Q: What surface of the target does this binder cover?

A: The target is a PIN domain-containing protein from Sulfolobaceae. The binder, a 63-residue minibinder, lies across several of its helices and the adjoining loops, a surface that mixes nonpolar and aromatic side chains with charged groups and exposed backbone. The structures and effects described here are computed predictions, with no binding measurements behind them.

Q: Here are the starting sequences.

Target: MRILIDTSFILPALGIDVGEQVVNLIREFYNHEVYFIELSLLEAMWVIKRLIKQGIEVDFSAVRTGLKSINKTYHLLRIPTRAYINAVNDKRHSDLIDLILYYTAKAYNLKLLSLDNKLKEIDRERIIIQNLDE

Binder: MAKVRVLSKEERRAVRILVMIPRLAGEKGWKGKKHSAKETKEFLEELREEAEEIVEEEEEEEQ

Computed backbone of the complex, before any changes:
């Protein structure tokens, strides 16, 4: 399957635990073509900055290694102009990066792997998946 | 808040290995073909062993 992943699937590679369900899905990636966008790396950096502000110690060697691994392993997609425009115009959801991911997946005919139930609720086109069955 | 924590050193190593496996599988031409459950189990174990060796080498270079 050709899948676009969100930031939740990037964070474990950087040393951040976001739940067992995410790790279990990553175990299935070997059988799929996995894509990501640059904004998800930026969002992951915001998560790390938030943890540091909270006084949580973050291993930057692990962050650096994780970023290199993501870039070697997964395919970076350029966000098309129409994905930006459609995301801005979609009033059903407030998180702009979520909507950019959604419309990028649509533009490339990919499924979006996301465990965000709020985003799933607005998906009328079966673009979002939450499991990796064949 | 309760959803996010920092992984232990051992957990980070396990995820590092796990994230490498899709790259190795792609290099070996695994994707897009049908495989038996037995073939898949044996293949993933071989990839896990290879990924462990690569991670070990990378960790030595990082020291």
């Amino acid at each position: 399957m050709r899948i676009l992943i969100d930031t939740s699937f990037i964070l474990p590679a950087l040393g951040i635990d976001v739940g067992e369900q995410v790790v279990n899905l990553i175990r299935e990636f070997y059988n799929h073509e996995v894509y990501f966008i640059e904004l998800s790396l930026l969002e992951a950096m915001w998560v790390i900055k938030r943890l540091i502000k909270q006084g949580i110690e973050v291993d930057f060697s692990a962050v650096r290694t994780g970023l290199k691994s993501i870039n070697k392993t997964y395919h970076l997609l350029r966000i098309p102009t129409r994905a930006y425009i459609n995301a801005v115009n979609d009033k059903r959801h407030s998180d702009l990066i979520d909507l950019i991911l959604y419309y990028t997946a649509k533009a490339y005919n990919l499924k979006l792997l996301s465990l965000d139930n709020k985003l799933k609720e607005i998906d009328r086109e079966r673009i979002i998946i939450q499991n990796l069955d064949e | 808040m309760a959803k996010v924590r920092v992984l232990s050193k051992e957990e980070r190593r396990a995820v590092r290995i796990l994230v490498m496996i899709p790259r190795l599988a792609g290099e070996k031409g695994w994707k897009g073909k049908k495989h038996s459950a037995k073939e898949t189990k044996e293949f993933l174990e071989e990839l896990r062993e290879e990924a462990e060796e690569i991670v070990e080498e990378e960790e030595e270079e990082e020291q």

Each design is compared with the baseline, meaning the best binder so far. Assume Ala2→Ser is introduced into the binder. Is binding predicted to drop?

A: No, it's predicted to stay level. Ala2, in the binder's opening loop, has no lasting contact with the target, and serine only grazes the target's Gln54. A hydroxyl at this fringe seems to add little, so the baseline stays.

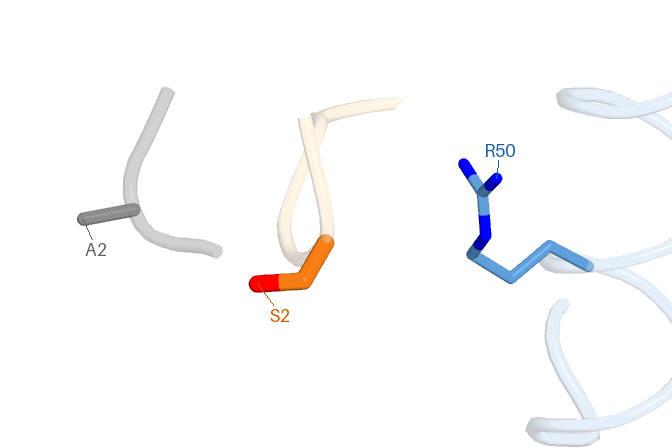
Ala2→Ser near the target's Arg50, with the old side chain in gray, the new one in orange and the target residue in blue. Dashes in these pictures mark polar contacts in a single prediction; the discussion ignores those that don't recur across predictions.

Q: What's the effect of Val4→Thr on binding?

A: Neutral, by prediction. Valine in this loop rests against the target's Leu51, and so does threonine. They have nearly the same branched shape, which may be why swapping a methyl for a hydroxyl is tolerated. The baseline keeps valine.

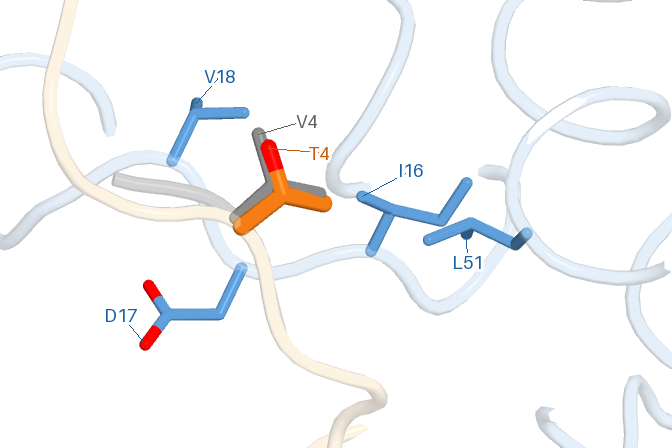
Val4→Thr with the target's Ile16, Asp17, Val18 and Leu51.

Q: Explain how Val15→His changes binding.

A: It's expected to erode binding. Val15, on the binder's first helix, sits against the nonpolar ring of the target's Pro12. Histidine is larger and more polar, so it plausibly fits this spot poorly, though the variant's placement is too uncertain to show how. Valine stays.

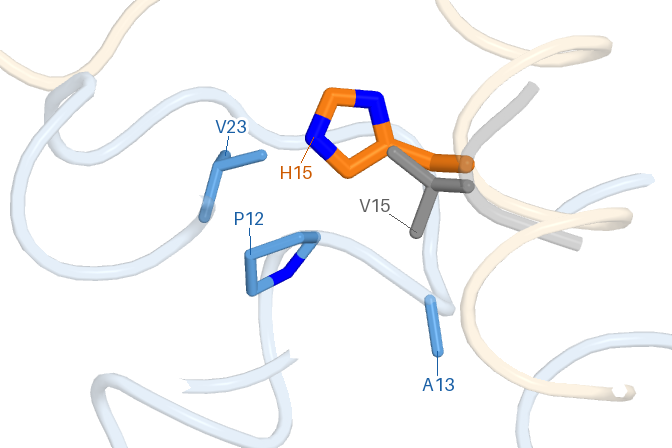
Val15→His with the target's Pro12, Ala13 and Val23.

Q: Tell me if Arg23→Gly compromises binding.

A: Yes, predicted binding is compromised. Arg23, also on the first helix, lies against the target's Lys72 and Thr73, although it shares the lysine's positive charge. The glycine design has no reliable modelled position and is set aside. Glycine removes the side chain and tends to loosen helices, and either effect could contribute.

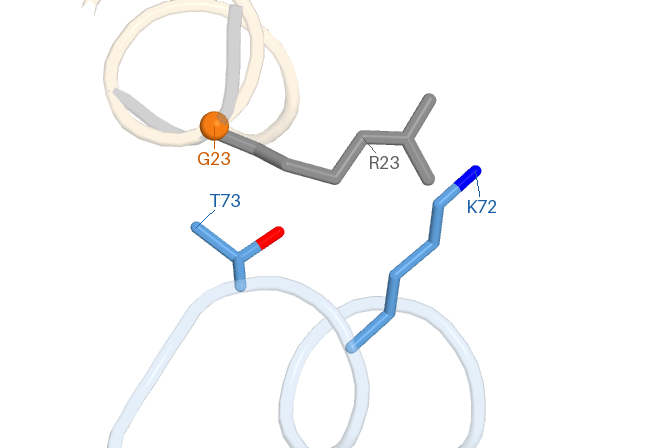
Arg23→Gly with the target's Lys72 and Thr73.

Q: Does the Arg5→Lys variant bind the target more tightly than the baseline does?

A: No, just as tightly, as modelled. Arg5, in the opening loop, leans on the target's Asp17, forms a salt bridge with it, and hydrogen-bonds to it backbone to backbone. Lysine keeps the packing and the backbone bond but loses the salt bridge, which suggests that the charge pairing is dispensable. With nothing gained, arginine remains.

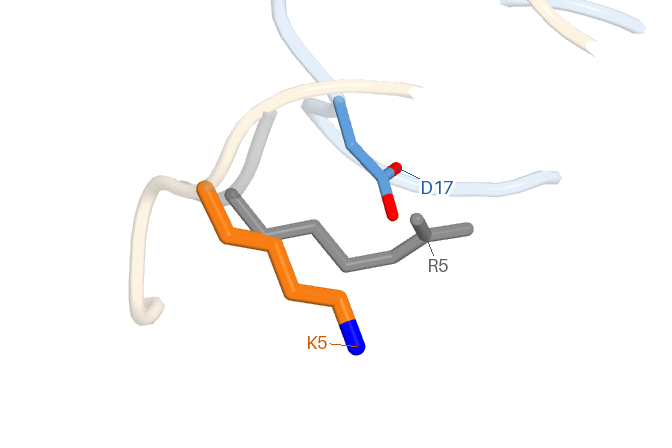
Arg5→Lys with the target's Asp17.

Q: What does Arg23→Asp do to the binder's affinity?

A: It lowers the predicted affinity. A negative charge might look attractive beside the target's Lys72, but no trustworthy arrangement emerges to show such a pairing. Aspartate is short and a poor helix former, so it may fail to replace arginine's packing along the target's Lys72 and Thr73. The baseline is unchanged.

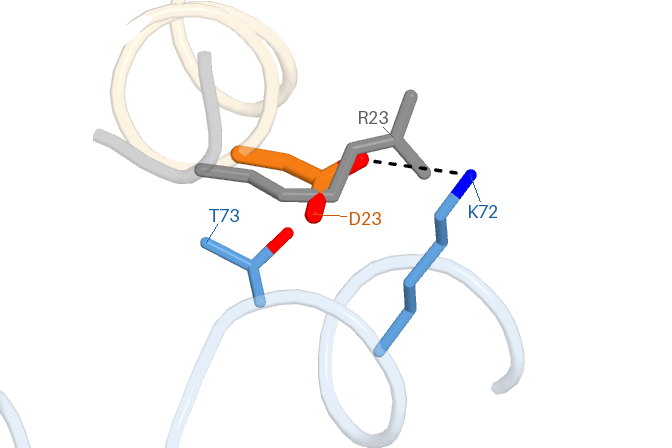
Arg23→Asp with the target's Lys72 and Thr73.

Q: Suppose Leu18→Phe is introduced. Is binding predicted to drop?

A: Yes, it's predicted to drop. Leu18, on the first helix, nestles against the target's Ile26 and Arg27. Phenylalanine is hydrophobic too, but its broad, rigid ring may not fit where leucine does. That is only an inference, since this design cannot be placed with confidence. Leucine is retained.

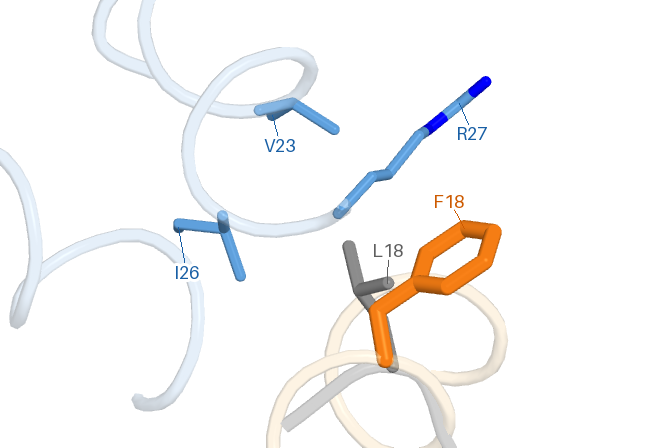
Leu18→Phe with the target's Val23, Ile26 and Arg27.

Q: What's the effect of Arg23→Ala?

A: Negative, in the prediction, again without a dependable pose. Alanine favors helices and removes the like charge near the target's Lys72, yet it loses, as glycine and aspartate do. Helix weakening alone therefore seems insufficient as an explanation. All three lack arginine's length, so its reach to the target's Lys72 and Thr73 is probably what matters. Arginine stays.

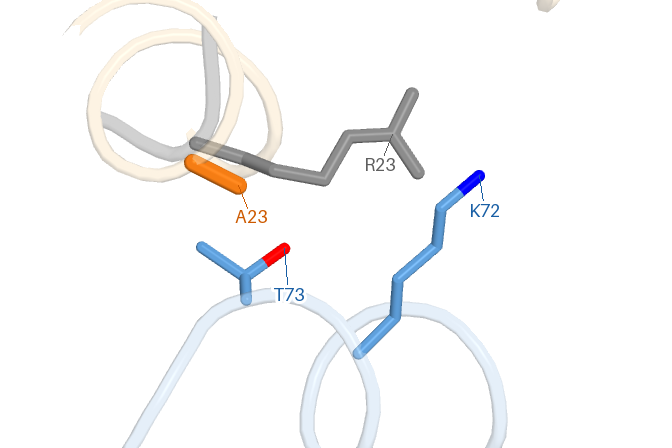
Arg23→Ala with the target's Lys72 and Thr73.

Q: Briefly, how does Lys31→Arg change binding?

A: It boosts predicted binding. Lys31, in the loop between the binder's helices, touches the target's His32 and hydrogen-bonds to its backbone. Arginine bonds instead to the backbone of the target's Tyr30, lies along Asn31, His32 and Glu33, and forms a salt bridge with Glu33. Its flat guanidinium group can engage several partners at once, which probably suits this polar stretch.

Elsewhere, the binder's Met1, Val19 and Ala25 gain contact with the target's Leu11, Thr73 and Tyr30, respectively. This design becomes the baseline.

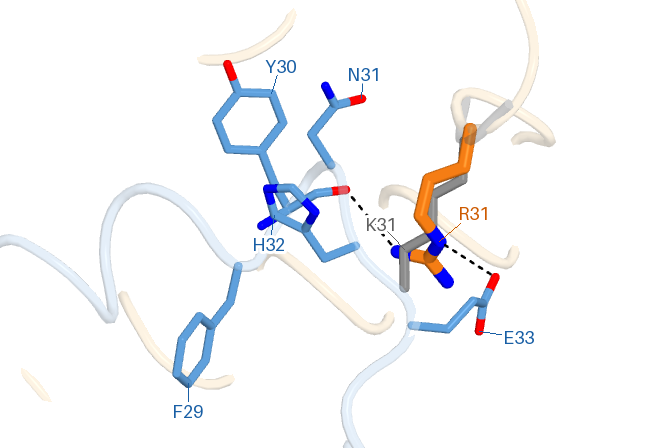
Lys31→Arg with the target's Phe29, Tyr30, Asn31, His32 and Glu33.

Q: Tell me whether Leu7→Phe compromises binding.

A: It doesn't; it's predicted to strengthen it. In the opening loop, both residues cover the target's Pro12, Gly15, Ile16 and Asp17 and share a backbone hydrogen bond with Gly15. Meanwhile the binder's Val19 gives up its packing and a backbone hydrogen bond with the target's Thr73, and meets Ala13 instead. The aromatic ring may cover its patch more fully, but the contacts alone don't explain the gain. Phe7 joins Arg31 in the baseline.

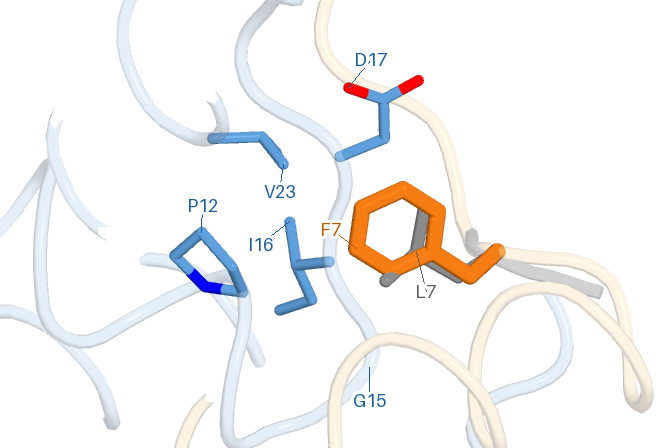
Leu7→Phe with the target's Pro12, Gly15, Ile16, Asp17 and Val23.

Q: Does the Trp30→Leu variant bind more tightly than this baseline?

A: No, less tightly, as computed. The binder's Trp30, in the loop between the helices, rests on the target's Tyr30, while the smaller leucine holds no stable contact. The binder's Ala25 and Arg31 also lose touch with that tyrosine, including the arginine's hydrogen bond to its backbone.

New contacts, from the binder's Gly32 to the target's Asn31 and from the binder's Phe43 to the tyrosine, apparently don't compensate. The large indole ring may help position its neighbors, and it is kept.

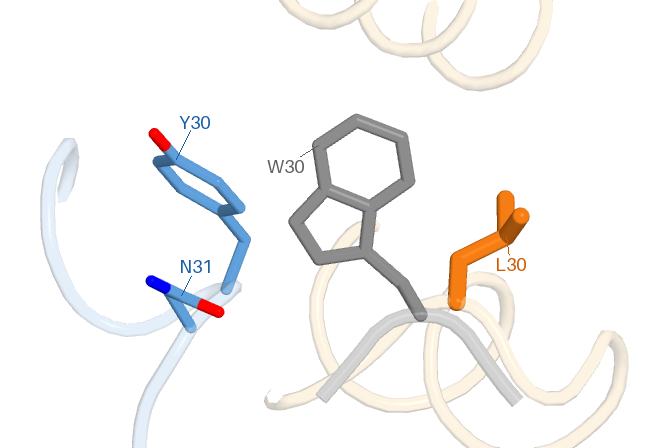
Trp30→Leu with the target's Tyr30 and Asn31.

Q: What does Val6→Glu do to affinity?

A: It's predicted to lower it. Val6, in the opening loop, only brushes the target's Gly15, Ile56 and Glu57. Glutamate gains a hydrogen bond to the backbone of the target's Asp59, but brings a negative charge to an already acidic area. Repulsion may outweigh the new bond. The baseline keeps valine.

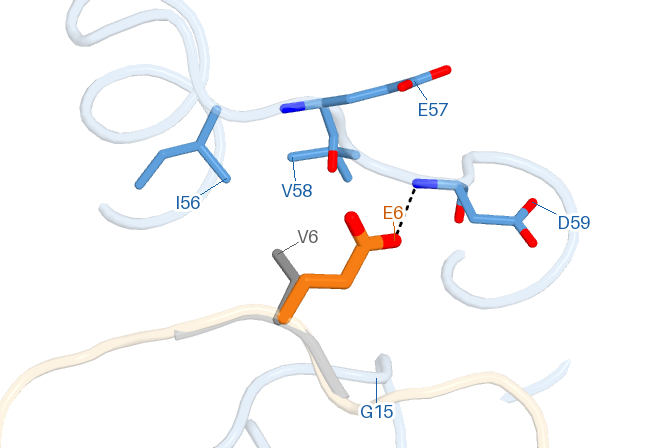
Val6→Glu with the target's Gly15, Ile56, Glu57, Val58 and Asp59.

Q: Assume Arg16→Ala is introduced. Is binding expected to fall?

A: Yes, it's expected to fall. Arg16 reaches from the first helix to the target's Thr65, whereas alanine makes no persistent contact. The arginine has no salt bridge to the target here, so its value may lie in the packing its long side chain provides. The mutation is dropped.

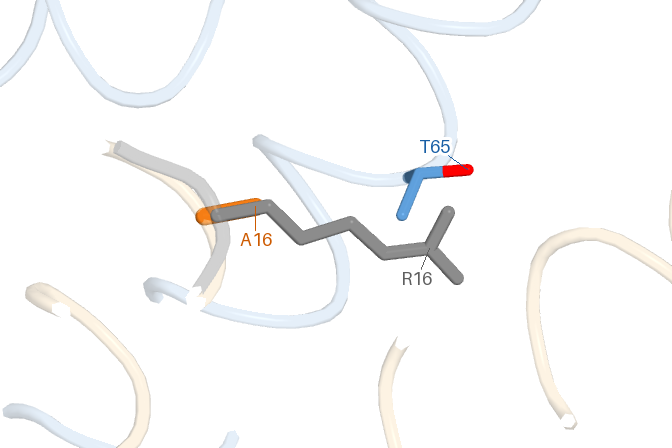
Arg16→Ala with the target's Thr65.

Q: What's the effect of Val19→Tyr?

A: Negative, as modelled. Val19, on the first helix, touches the target's Ala13. Tyrosine extends to the target's Pro12, Ala13, Ile26, Ile70 and Tyr74 and hydrogen-bonds to the backbone of Phe9. These richer contacts don't account for the loss, although accommodating so large a ring might strain the surrounding fit. Valine remains.

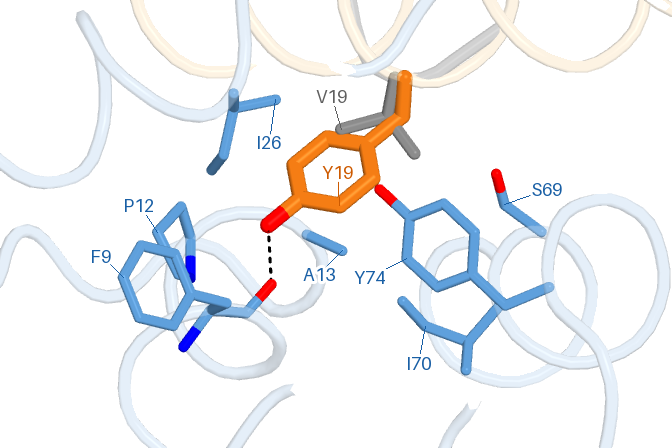
Val19→Tyr with the target's Phe9, Pro12, Ala13, Ile26, Ile70 and Tyr74.

Q: Explain how Pro22→Ile changes binding.

A: It boosts predicted binding greatly. Proline and isoleucine both press against the target's Phe29, Tyr30 and Thr73, so the partners alone don't explain the size of the gain. Proline lacks the backbone NH that a helix uses for hydrogen bonding. Isoleucine may both steady the first helix and fill this largely aromatic site better.

The binder's Val19 moves from the target's Ala13 back to Thr73, and the binder's Trp30 gains a hydrogen bond to the target's Asn31. The binder's Arg31 adds one to the backbone of the target's His32 while losing its packing against Tyr30. This design is the new baseline.

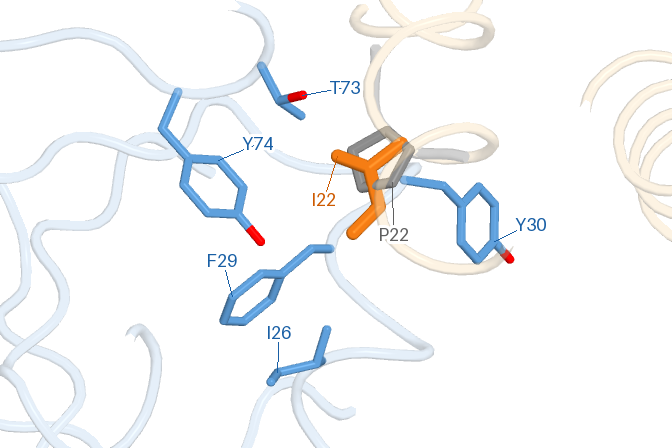
Pro22→Ile with the target's Ile26, Phe29, Tyr30, Thr73 and Tyr74.

Q: Tell me if Val4→Pro compromises binding.

A: No, predicted binding is intact. Valine's packing against the target's Leu51 gives way to glancing contacts with Ile16, Asp17, Val18, Val47 and Leu51, and the binder's Met1 picks up the target's Val18. Since threonine is also neutral here, the position seems tolerant of compact side chains. The baseline stands.

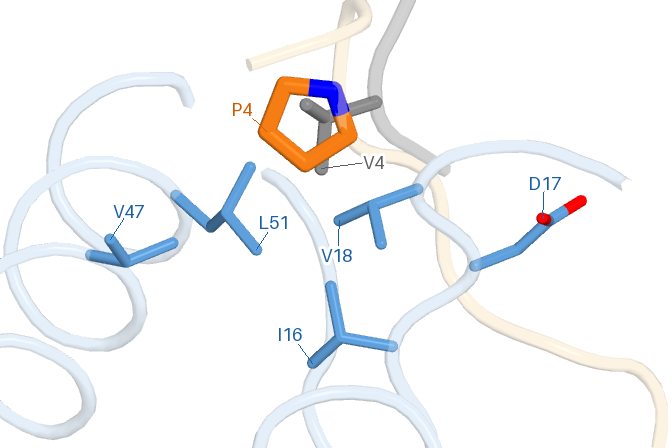
Val4→Pro with the target's Ile16, Asp17, Val18, Val47 and Leu51.

Q: Which design is best overall?

A: The one carrying Leu7→Phe, Pro22→Ile and Lys31→Arg. It is predicted to bind far better than the starting design, and its interface is modelled with confidence.

Final binder: MAKVRVFSKEERRAVRILVMIIRLAGEKGWRGKKHSAKETKEFLEELREEAEEIVEEEEEEEQ

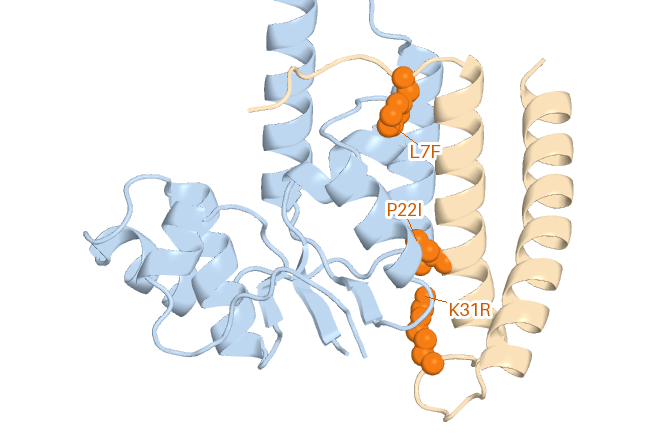
The final complex, with the target in pale blue, the binder in pale orange and the side chains that differ from the start as orange spheres.

Q: What does this target want from a binder?

A: Along the binder's first helix, the predictions favor aliphatic side chains of moderate size: Val15 against the target's Pro12, Leu18 against Ile26 and Arg27, Val19 against Thr73, and especially Ile22 against Phe29, Tyr30 and Thr73. They also favor the binder's long Arg16 and Arg23, reaching the target's Thr65 and Lys72, respectively.

In the binder's loops, they favor Phe7 over the target's Pro12 and Gly15, Trp30 on the target's Tyr30, and Arg31 paired with the target's Glu33 and nearby backbone. Binder positions 2, 4 and 5 tolerate the changes tried.

On the binder, the predictions argue against rings at 15, 18 and 19, proline at 22, short side chains at 16 and 23, leucine at 30, and glutamate at 6 beside the target's acidic loop.